Biochemist: The target is a HIRAN domain-containing protein from Marseilleviridae, possibly just one domain of it. Where does our 92-residue minibinder sit?

Target: MDKVNSLLAKKKFGKAYALLRVGDVVVIQKKGEKFPEEETEIVLSKTEGKLTTFYGSMFGYLPRDTSEILRVVGHEENAEERFGFVLE

Starting binder: DSIFILRYVDEGIDYVENNVGSRRFRRRLKRTLRRILRALERGEDEKAAKYSRKLLSIADEYAAADPSPEVKDIKKILAKNARNLLRYAATQ

Predicted complex (target, then binder):
Amino acid sequence: MDKVNSLLAKKKFGKAYALLRVGDVVVIQKKGEKFPEEETEIVLSKTEGKLTTFYGSMFGYLPRDTSEILRVVGHEENAEERFGFVLE
Amino acid sequence: DSIFILRYVDEGIDYVENNVGSRRFRRRLKRTLRRILRALERGEDEKAAKYSRKLLSIADEYAAADPSPEVKDIKKILAKNARNLLRYAATQ
């Protein structure tokens, strides 16, 4: 957590991507209409340098770039099994 | 239970409030979703599954009572949500 957050703060997104794990709970900077908002999301997959996350939407998951992550704040076990329905 | 599944249910409650025109079915659907939410908050996964099956049943009943395309779409969405909640509960 501390190492990945240091890399994110330094904008070393390639290295941060390599350390991120499925199940990491991340704070995303949302692009708001007037000013950005932060949102907690869970990483569900890593594929070809991209991330897929879930904030709880009944309509699916979100594609994310590592550069949208402000920090990692936690980790949930078995995220793929528990939330795999989202990716279907 | 994960905060992300609680948000999923809460979004479902908002969806029902904003999209279900029938007052009777809106109340029944919201009540059932709130029961799912409370069960998940308490870690009562078998109860969450029970109420998710009831959610599916009520959605089917609504579509049978009102066969309009709008209600068919609502039923499809709620049925998918109910099945997804059953899948989540089974992983607990």
């Amino acid at each position: 957590m501390d190492k990945v957050n240091s890399l994110l703060a330094k904008k070393k997104f390639g290295k941060a991507y390599a350390l991120l794990r499925v199940g990491d709970v991340v704070v995303i900077q949302k692009k708001g209409e007037k000013f950005p908002e932060e949102e907690t999301e869970i990483v569900l997959s890593k594929t070809e340098g991209k991330l897929t996350t879930f904030y709880g939407s009944m309509f699916g998951y979100l594609p994310r770039d590592t550069s949208e992550i402000l920090r990692v704040v936690g980790h949930e076990e078995n995220a793929e099994e528990r939330f795999g329905f989202v990716l279907e | 239970d994960s905060i992300f599944i609680l948000r999923y249910v809460d979004e479902g409650i908002d969806y029902v409030e904003n999209n279900v025109g029938s007052r009777r079915f809106r109340r029944r659907l919201k009540r059932t979703l709130r029961r799912i939410l409370r069960a998940l908050e308490r870690g009562e996964d078998e109860k969450a599954a029970k109420y998710s099956r009831k959610l599916l049943s009520i959605a089917d009943e609504y579509a049978a009572a009102d066969p309009s395309p709008e209600v068919k779409d609502i039923k499809k969405i709620l049925a998918k949500n109910a099945r997804n909640l059953l899948r989540y509960a089974a992983t607990q």

Structural biologist: Its first and fourth helices cover a site formed by the target's strand residues Val25, Thr40 to Ile42 and Phe54, the Tyr55 to Phe59 loop, and helical Glu81, Arg82, Phe83 and Phe85. All structures and binding effects here are computed, with no experimental test. Each step is compared with the template, the best design so far.

Biochemist: The first step is Ile3Tyr, in helix 1, where the isoleucine grazes target Glu76. What happens?

Structural biologist: It is predicted to be neutral, so the template stays. Tyrosine also just grazes Glu76, suggesting a peripheral position, though some neighboring contacts shift.

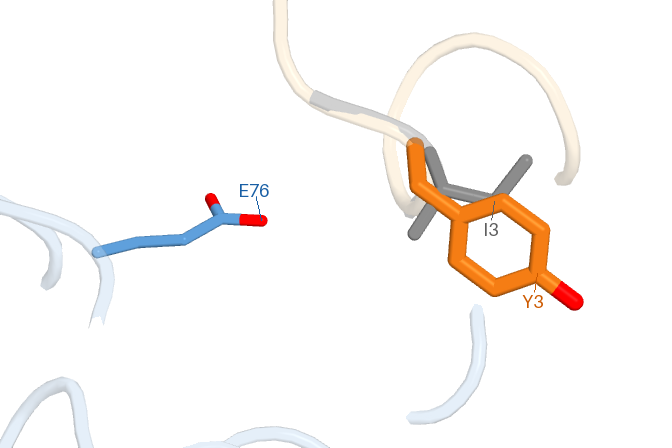
Ile3Tyr beside target Glu76, with the old side chain gray, the new one orange and target residues blue. The close-ups each come from a single predicted structure, whose polar contacts are dashed; the discussion ignores those that don't recur across predictions.

Biochemist: In helix 4, Tyr88 rests against target Arg82 and Phe83. What about Tyr88Met?

Structural biologist: That ranks worse. Methionine keeps both partners and reaches target Phe85, but binder Ser2 and Ile5 lose Phe83, and Ile5 loses Phe85 too. The ring may help seat both helices.

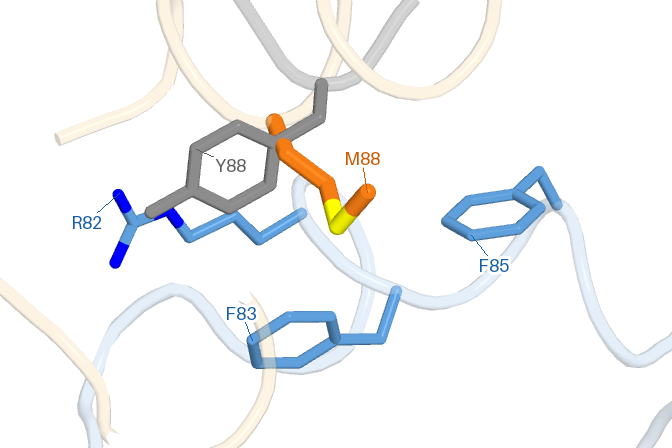
Tyr88Met with target Arg82, Phe83 and Phe85.

Biochemist: Arg7Ile changes a helix 1 residue that hydrogen-bonds to the target backbone at Thr40 and Tyr55.

Structural biologist: It is predicted to strengthen binding and becomes the template. Isoleucine gives up those bonds and lies against target Gly56. A compact nonpolar group may fit well over glycine in this setting.

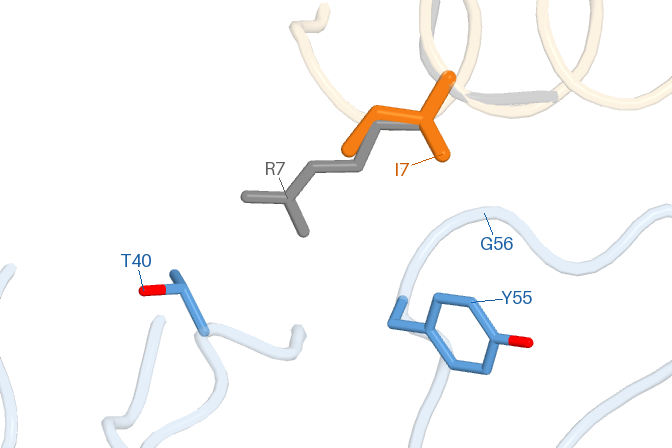
Arg7Ile with target Thr40, Tyr55 and Gly56.

Biochemist: And Glu11Ser? That helix 1 glutamate touches target Met58 and hydrogen-bonds to its backbone.

Structural biologist: It ranks far worse, so we keep glutamate. Serine retains the bond but loses the packing, which may matter in this particular template.

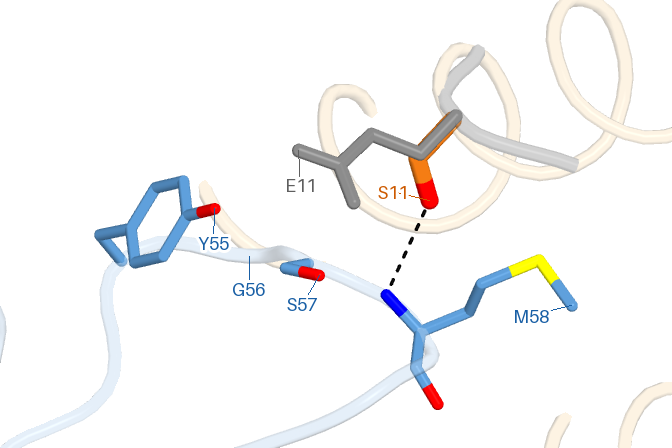
Glu11Ser beside the target loop from Tyr55 to Met58.

Biochemist: Asn84, in helix 4, lies against target Phe85. How does Asn84Val fare?

Structural biologist: The model makes it far less likely to bind and gives no reliable placement to inspect. Valine branches close to the backbone and may fit poorly here.

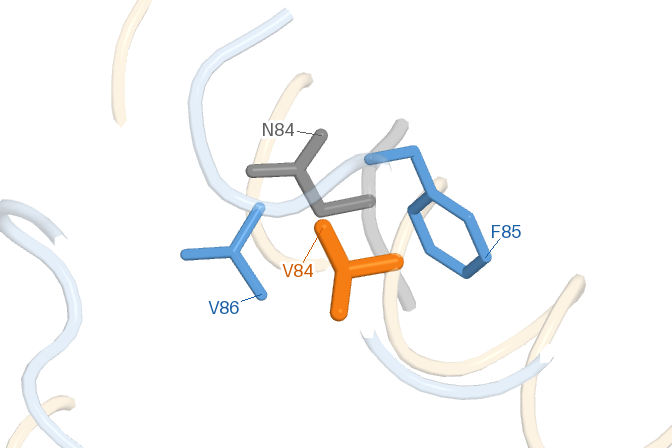
Asn84Val near target Phe85 and Val86.

Biochemist: Ile13Leu is in helix 1, at a position with no consistent target contact.

Structural biologist: The ranking holds about level and the template stays. Leucine doesn't engage the target either, as expected for a conservative swap outside the interface.

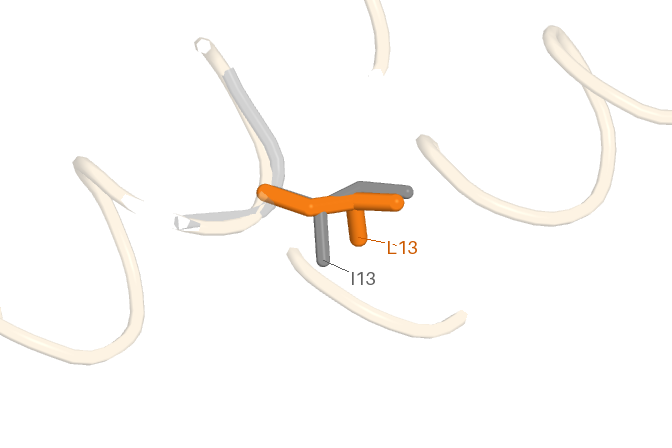
Ile13Leu, with no target residue close enough to draw.

Biochemist: Phe4, in helix 1, nestles among target Val25, Thr40, Glu41, Ile42, Phe54, Tyr55, Glu76 and Phe83. What does Phe4Leu do?

Structural biologist: It is predicted to weaken binding greatly, leaving no trustworthy model of the complex. Leucine is hydrophobic too, but probably cannot fill this pocket as a flat ring does.

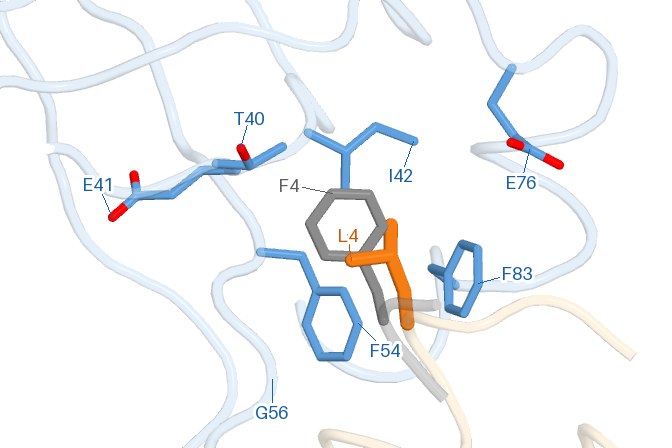
Phe4Leu among target residues including Ile42, Phe54 and Phe83.

Biochemist: What about Lys47Leu, in helix 3? The lysine has no lasting contact with the target.

Structural biologist: It comes out neutral in the prediction and isn't kept. Leucine also stays clear of the target, so the lost charge seems unimportant for recognition.

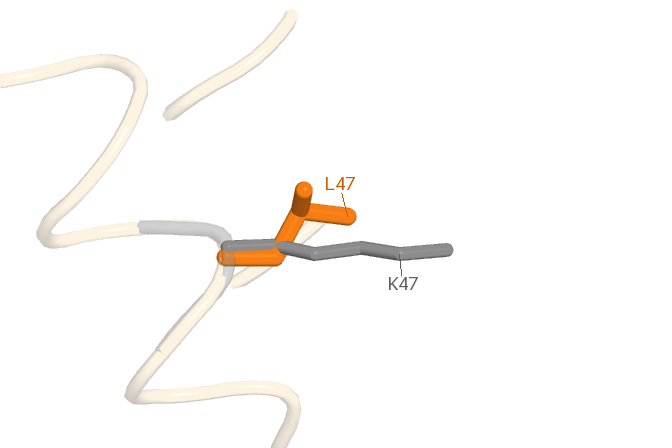
Lys47Leu, with no target residue near enough to show.

Biochemist: Tyr8, in helix 1, touches target Gly56, Ser57, Met58 and Phe85, and makes a backbone-to-backbone hydrogen bond with Gly56. And Tyr8His?

Structural biologist: That ranks far worse, and the binder's position becomes uncertain. Histidine's smaller, more polar ring is probably a poor match for the methionine and phenylalanine.

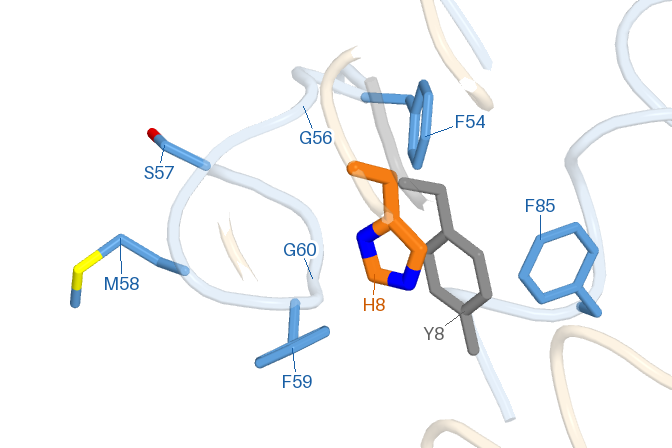
Tyr8His with target Phe54, Gly56 to Gly60, and Phe85.

Biochemist: Phe4Tyr adds a hydroxyl to the ring sitting among target Val25, Ile42, Phe54 and their neighbors.

Structural biologist: The prediction is strongly deleterious, again without a dependable pose. The hydroxyl may crowd the pocket or be buried without a partner. Taken with leucine, this suggests a close fit to phenylalanine.

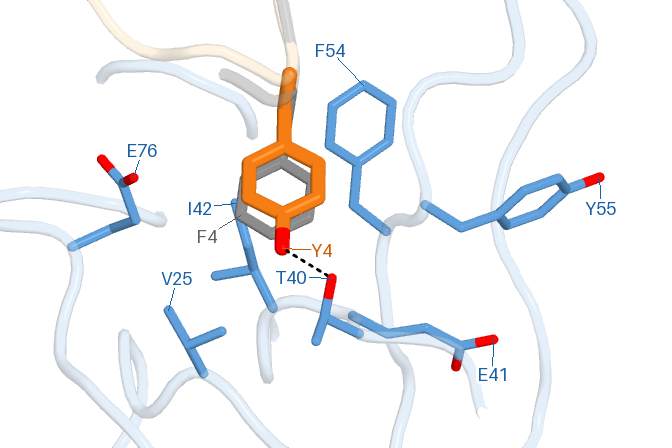
Phe4Tyr among target residues including Val25, Ile42 and Phe54.

Biochemist: Tyr8Met replaces the ring between the target's Gly56 to Met58 stretch and Phe85. How does it rank?

Structural biologist: Worse, though less severely than histidine. Methionine keeps the backbone bond and contacts with Gly56, Met58 and Phe85, but loses Ser57. Nonpolar bulk seems to replace a broad ring only partly.

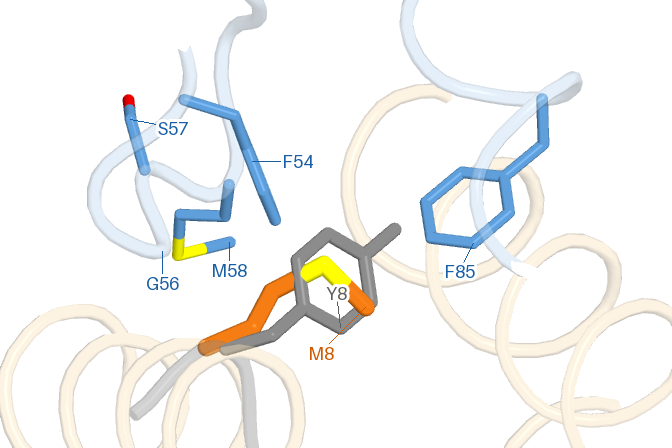
Tyr8Met with target Phe54, Gly56, Ser57, Met58 and Phe85.

Biochemist: In helix 4, Asn81 only brushes target Met58 in this template. What about Asn81His?

Structural biologist: By the model it is more likely to bind, and it joins Ile7 in the template. Histidine packs against Met58, probably offering a broader face than the amide did. Binder Arg87 loses its contact with target Phe85.

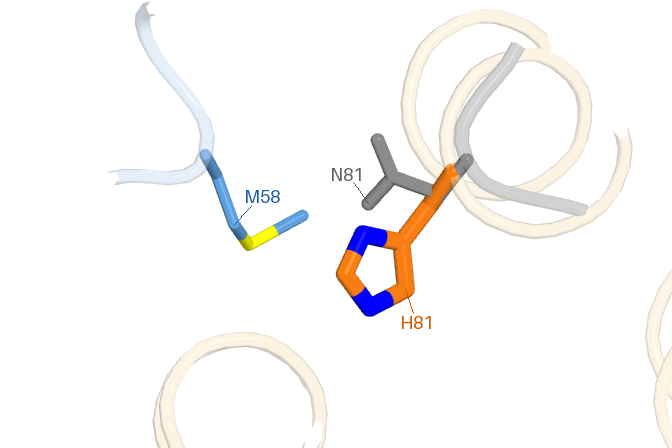
Asn81His beside target Met58.

Biochemist: Now Asp1Gln/Ile7Arg/Glu11Ser/Ile77Lys. Asp1, at the binder's tip, skims target Arg82, and Ile7 lies on Gly56. Glu11 bonds to the backbone of target Met58, which Ile77 in helix 4 hardly reaches.

Structural biologist: The combination ranks better, and all four mutations enter the template. Gln1 has no stable contact. Arg7 regains its backbone bonds to target Thr40 and Tyr55, adds another bond to Thr40 and leans on Tyr55. Ser11 keeps the Met58 bond and packs against target Ser57 and Met58, while Lys77 rests on target Phe59. No single mutation can take the credit. Still, serine ranked far worse alone and isoleucine had beaten arginine, so these positions apparently depend on their surroundings.

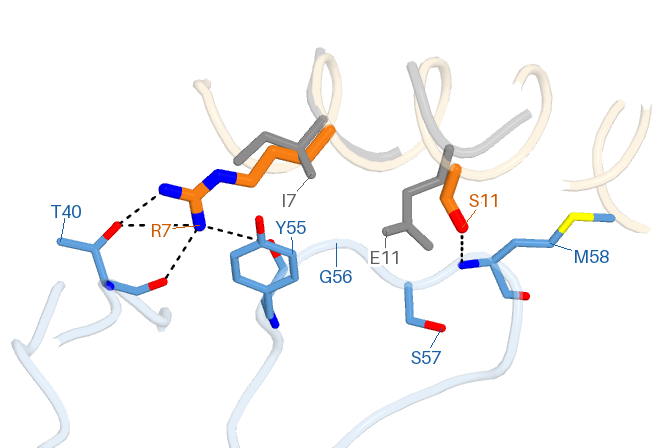
Glu11Ser and Ile7Arg with target Thr40 and Tyr55 to Met58.

Biochemist: Ile5, in helix 1, touches target Phe83 and Phe85. Does Ile5Leu change anything?

Structural biologist: It is predicted to weaken binding, so isoleucine stays. Leucine holds Phe83 but loses Phe85. The two are the same size, so branching probably decides whether both rings are reached.

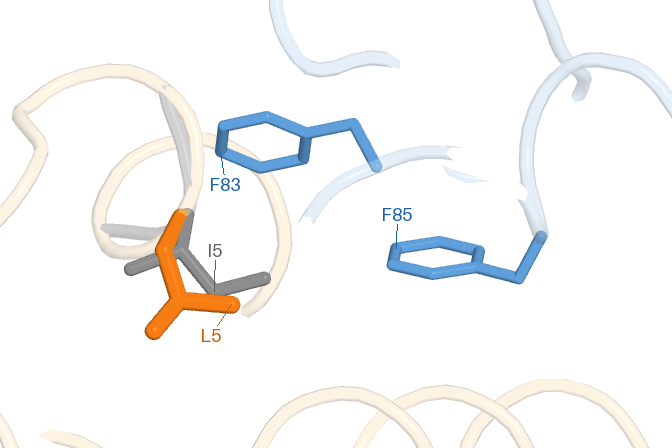
Ile5Leu with target Phe83 and Phe85.

Biochemist: Tyr8 now contacts target Phe54, Ser57, Met58 and Phe85, with its backbone bond to Gly56. What about Tyr8Phe?

Structural biologist: It ranks about the same, and the template keeps tyrosine. Phenylalanine preserves all those contacts. Alongside histidine and methionine, that suggests the large hydrophobic ring matters and the hydroxyl is dispensable.

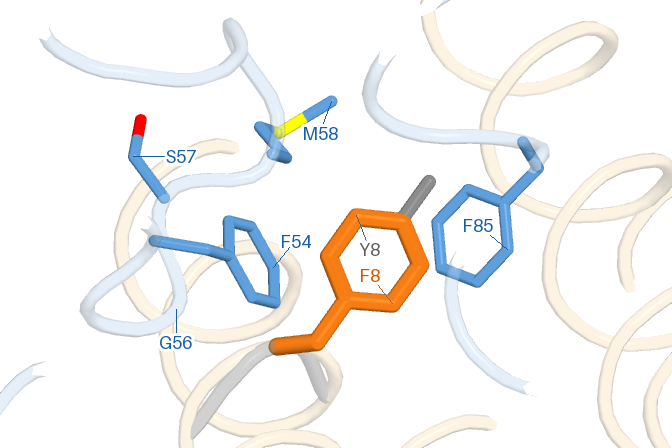
Tyr8Phe with target Phe54, Gly56, Ser57, Met58 and Phe85.

Biochemist: Arg7Met changes the residue bonding to target Thr40 and Tyr55 and leaning on the latter.

Structural biologist: Modeled binding weakens, so arginine remains. Methionine loses the bonds and only skims target Tyr55 and Gly56. It seems to offer neither polar anchoring nor the packing isoleucine had in an earlier template.

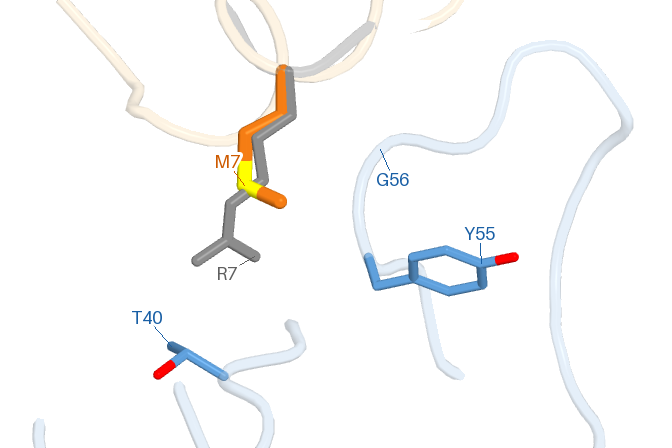
Arg7Met with target Thr40, Tyr55 and Gly56.

Biochemist: Tyr88 now hydrogen-bonds to target Arg82 and packs against it, Phe83 and Phe85. And Tyr88Arg?

Structural biologist: That is predicted to be strongly deleterious. It puts a positive charge near Arg82 and loses the packing. As with methionine, binder Ser2 and Ile5 lose their phenylalanine contacts, so repulsion probably compounds the loss of the ring.

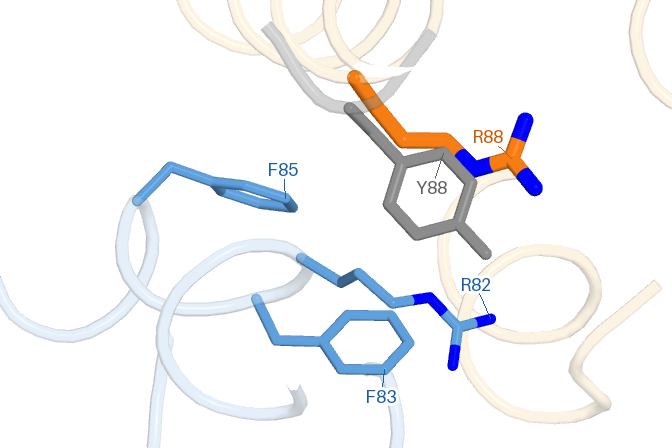
Tyr88Arg with target Arg82, Phe83 and Phe85.

Biochemist: What does Arg7Asn do, putting a short amide where arginine bonds to target Thr40 and Tyr55?

Structural biologist: The ranking hardly moves, and arginine stays. Asparagine keeps just the bond to the Tyr55 backbone. That may be enough here, and it suggests the positive charge isn't essential.

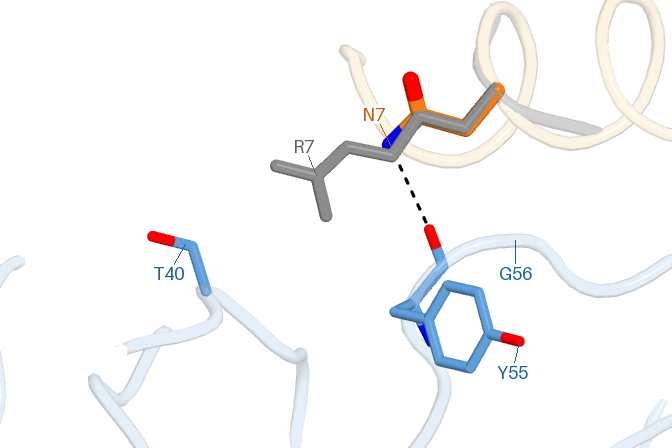
Arg7Asn with target Thr40, Tyr55 and Gly56.

Biochemist: Arg87, in helix 4, forms a salt bridge with target Glu88. How about Arg87Lys?

Structural biologist: It is predicted to be neutral, leaving the template unchanged. Lysine makes the same bridge, so either positive group seems to serve.

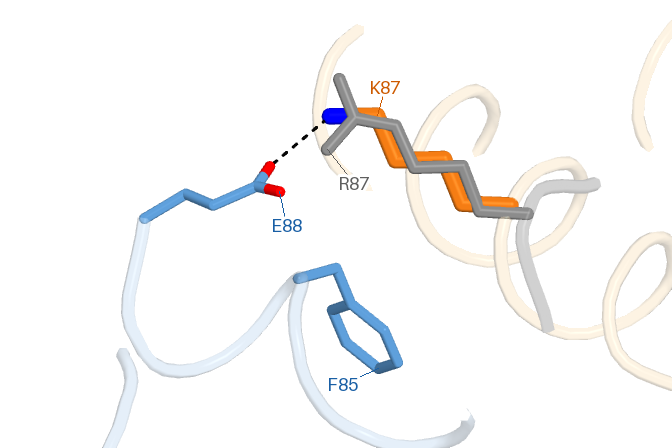
Arg87Lys with target Phe85 and Glu88.

Biochemist: Which design is best overall?

Structural biologist: The one carrying Asp1Gln/Glu11Ser/Ile77Lys/Asn81His, with Arg7 restored. It ranks far better than the start, and its interface is modeled with confidence.

Final binder: QSIFILRYVDSGIDYVENNVGSRRFRRRLKRTLRRILRALERGEDEKAAKYSRKLLSIADEYAAADPSPEVKDIKKKLAKHARNLLRYAATQ

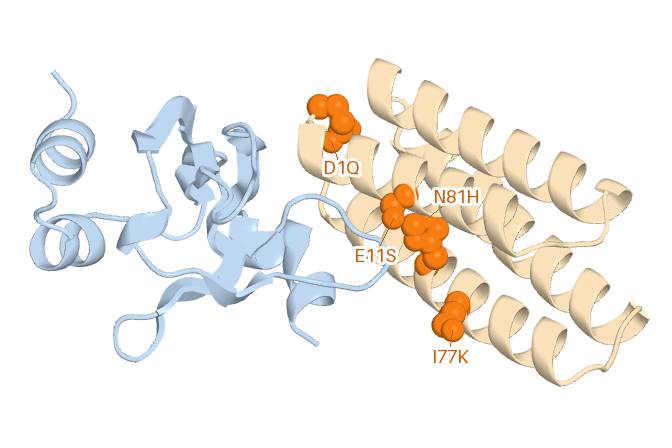
The final complex, with the target pale blue, the binder pale orange and side chains that differ from the start as orange spheres.

Biochemist: So what does this target want from a binder?

Structural biologist: The predictions favor a closely fitted hydrophobic center. That means binder Phe4 in the pocket around target Val25, Ile42 and Phe54, tyrosine or phenylalanine at position 8 against target Met58 and Phe85, and Ile5 spanning target Phe83 and Phe85. From helix 4 they favor Tyr88 on target Arg82 and Phe83, Asn84 on Phe85 and His81 on Met58, with either arginine or lysine at 87 facing target Glu88.

Binder positions 7 and 11 are best judged in context. Position 7 accepts a backbone hydrogen-bond donor or, in an earlier template, isoleucine, while Ser11 is favored only in combination with other mutations. The predictions argue against leucine or tyrosine at 4, leucine at 5, methionine at 7, histidine or methionine at 8, valine at 84, and losing the ring at 88, especially for a positive charge beside target Arg82.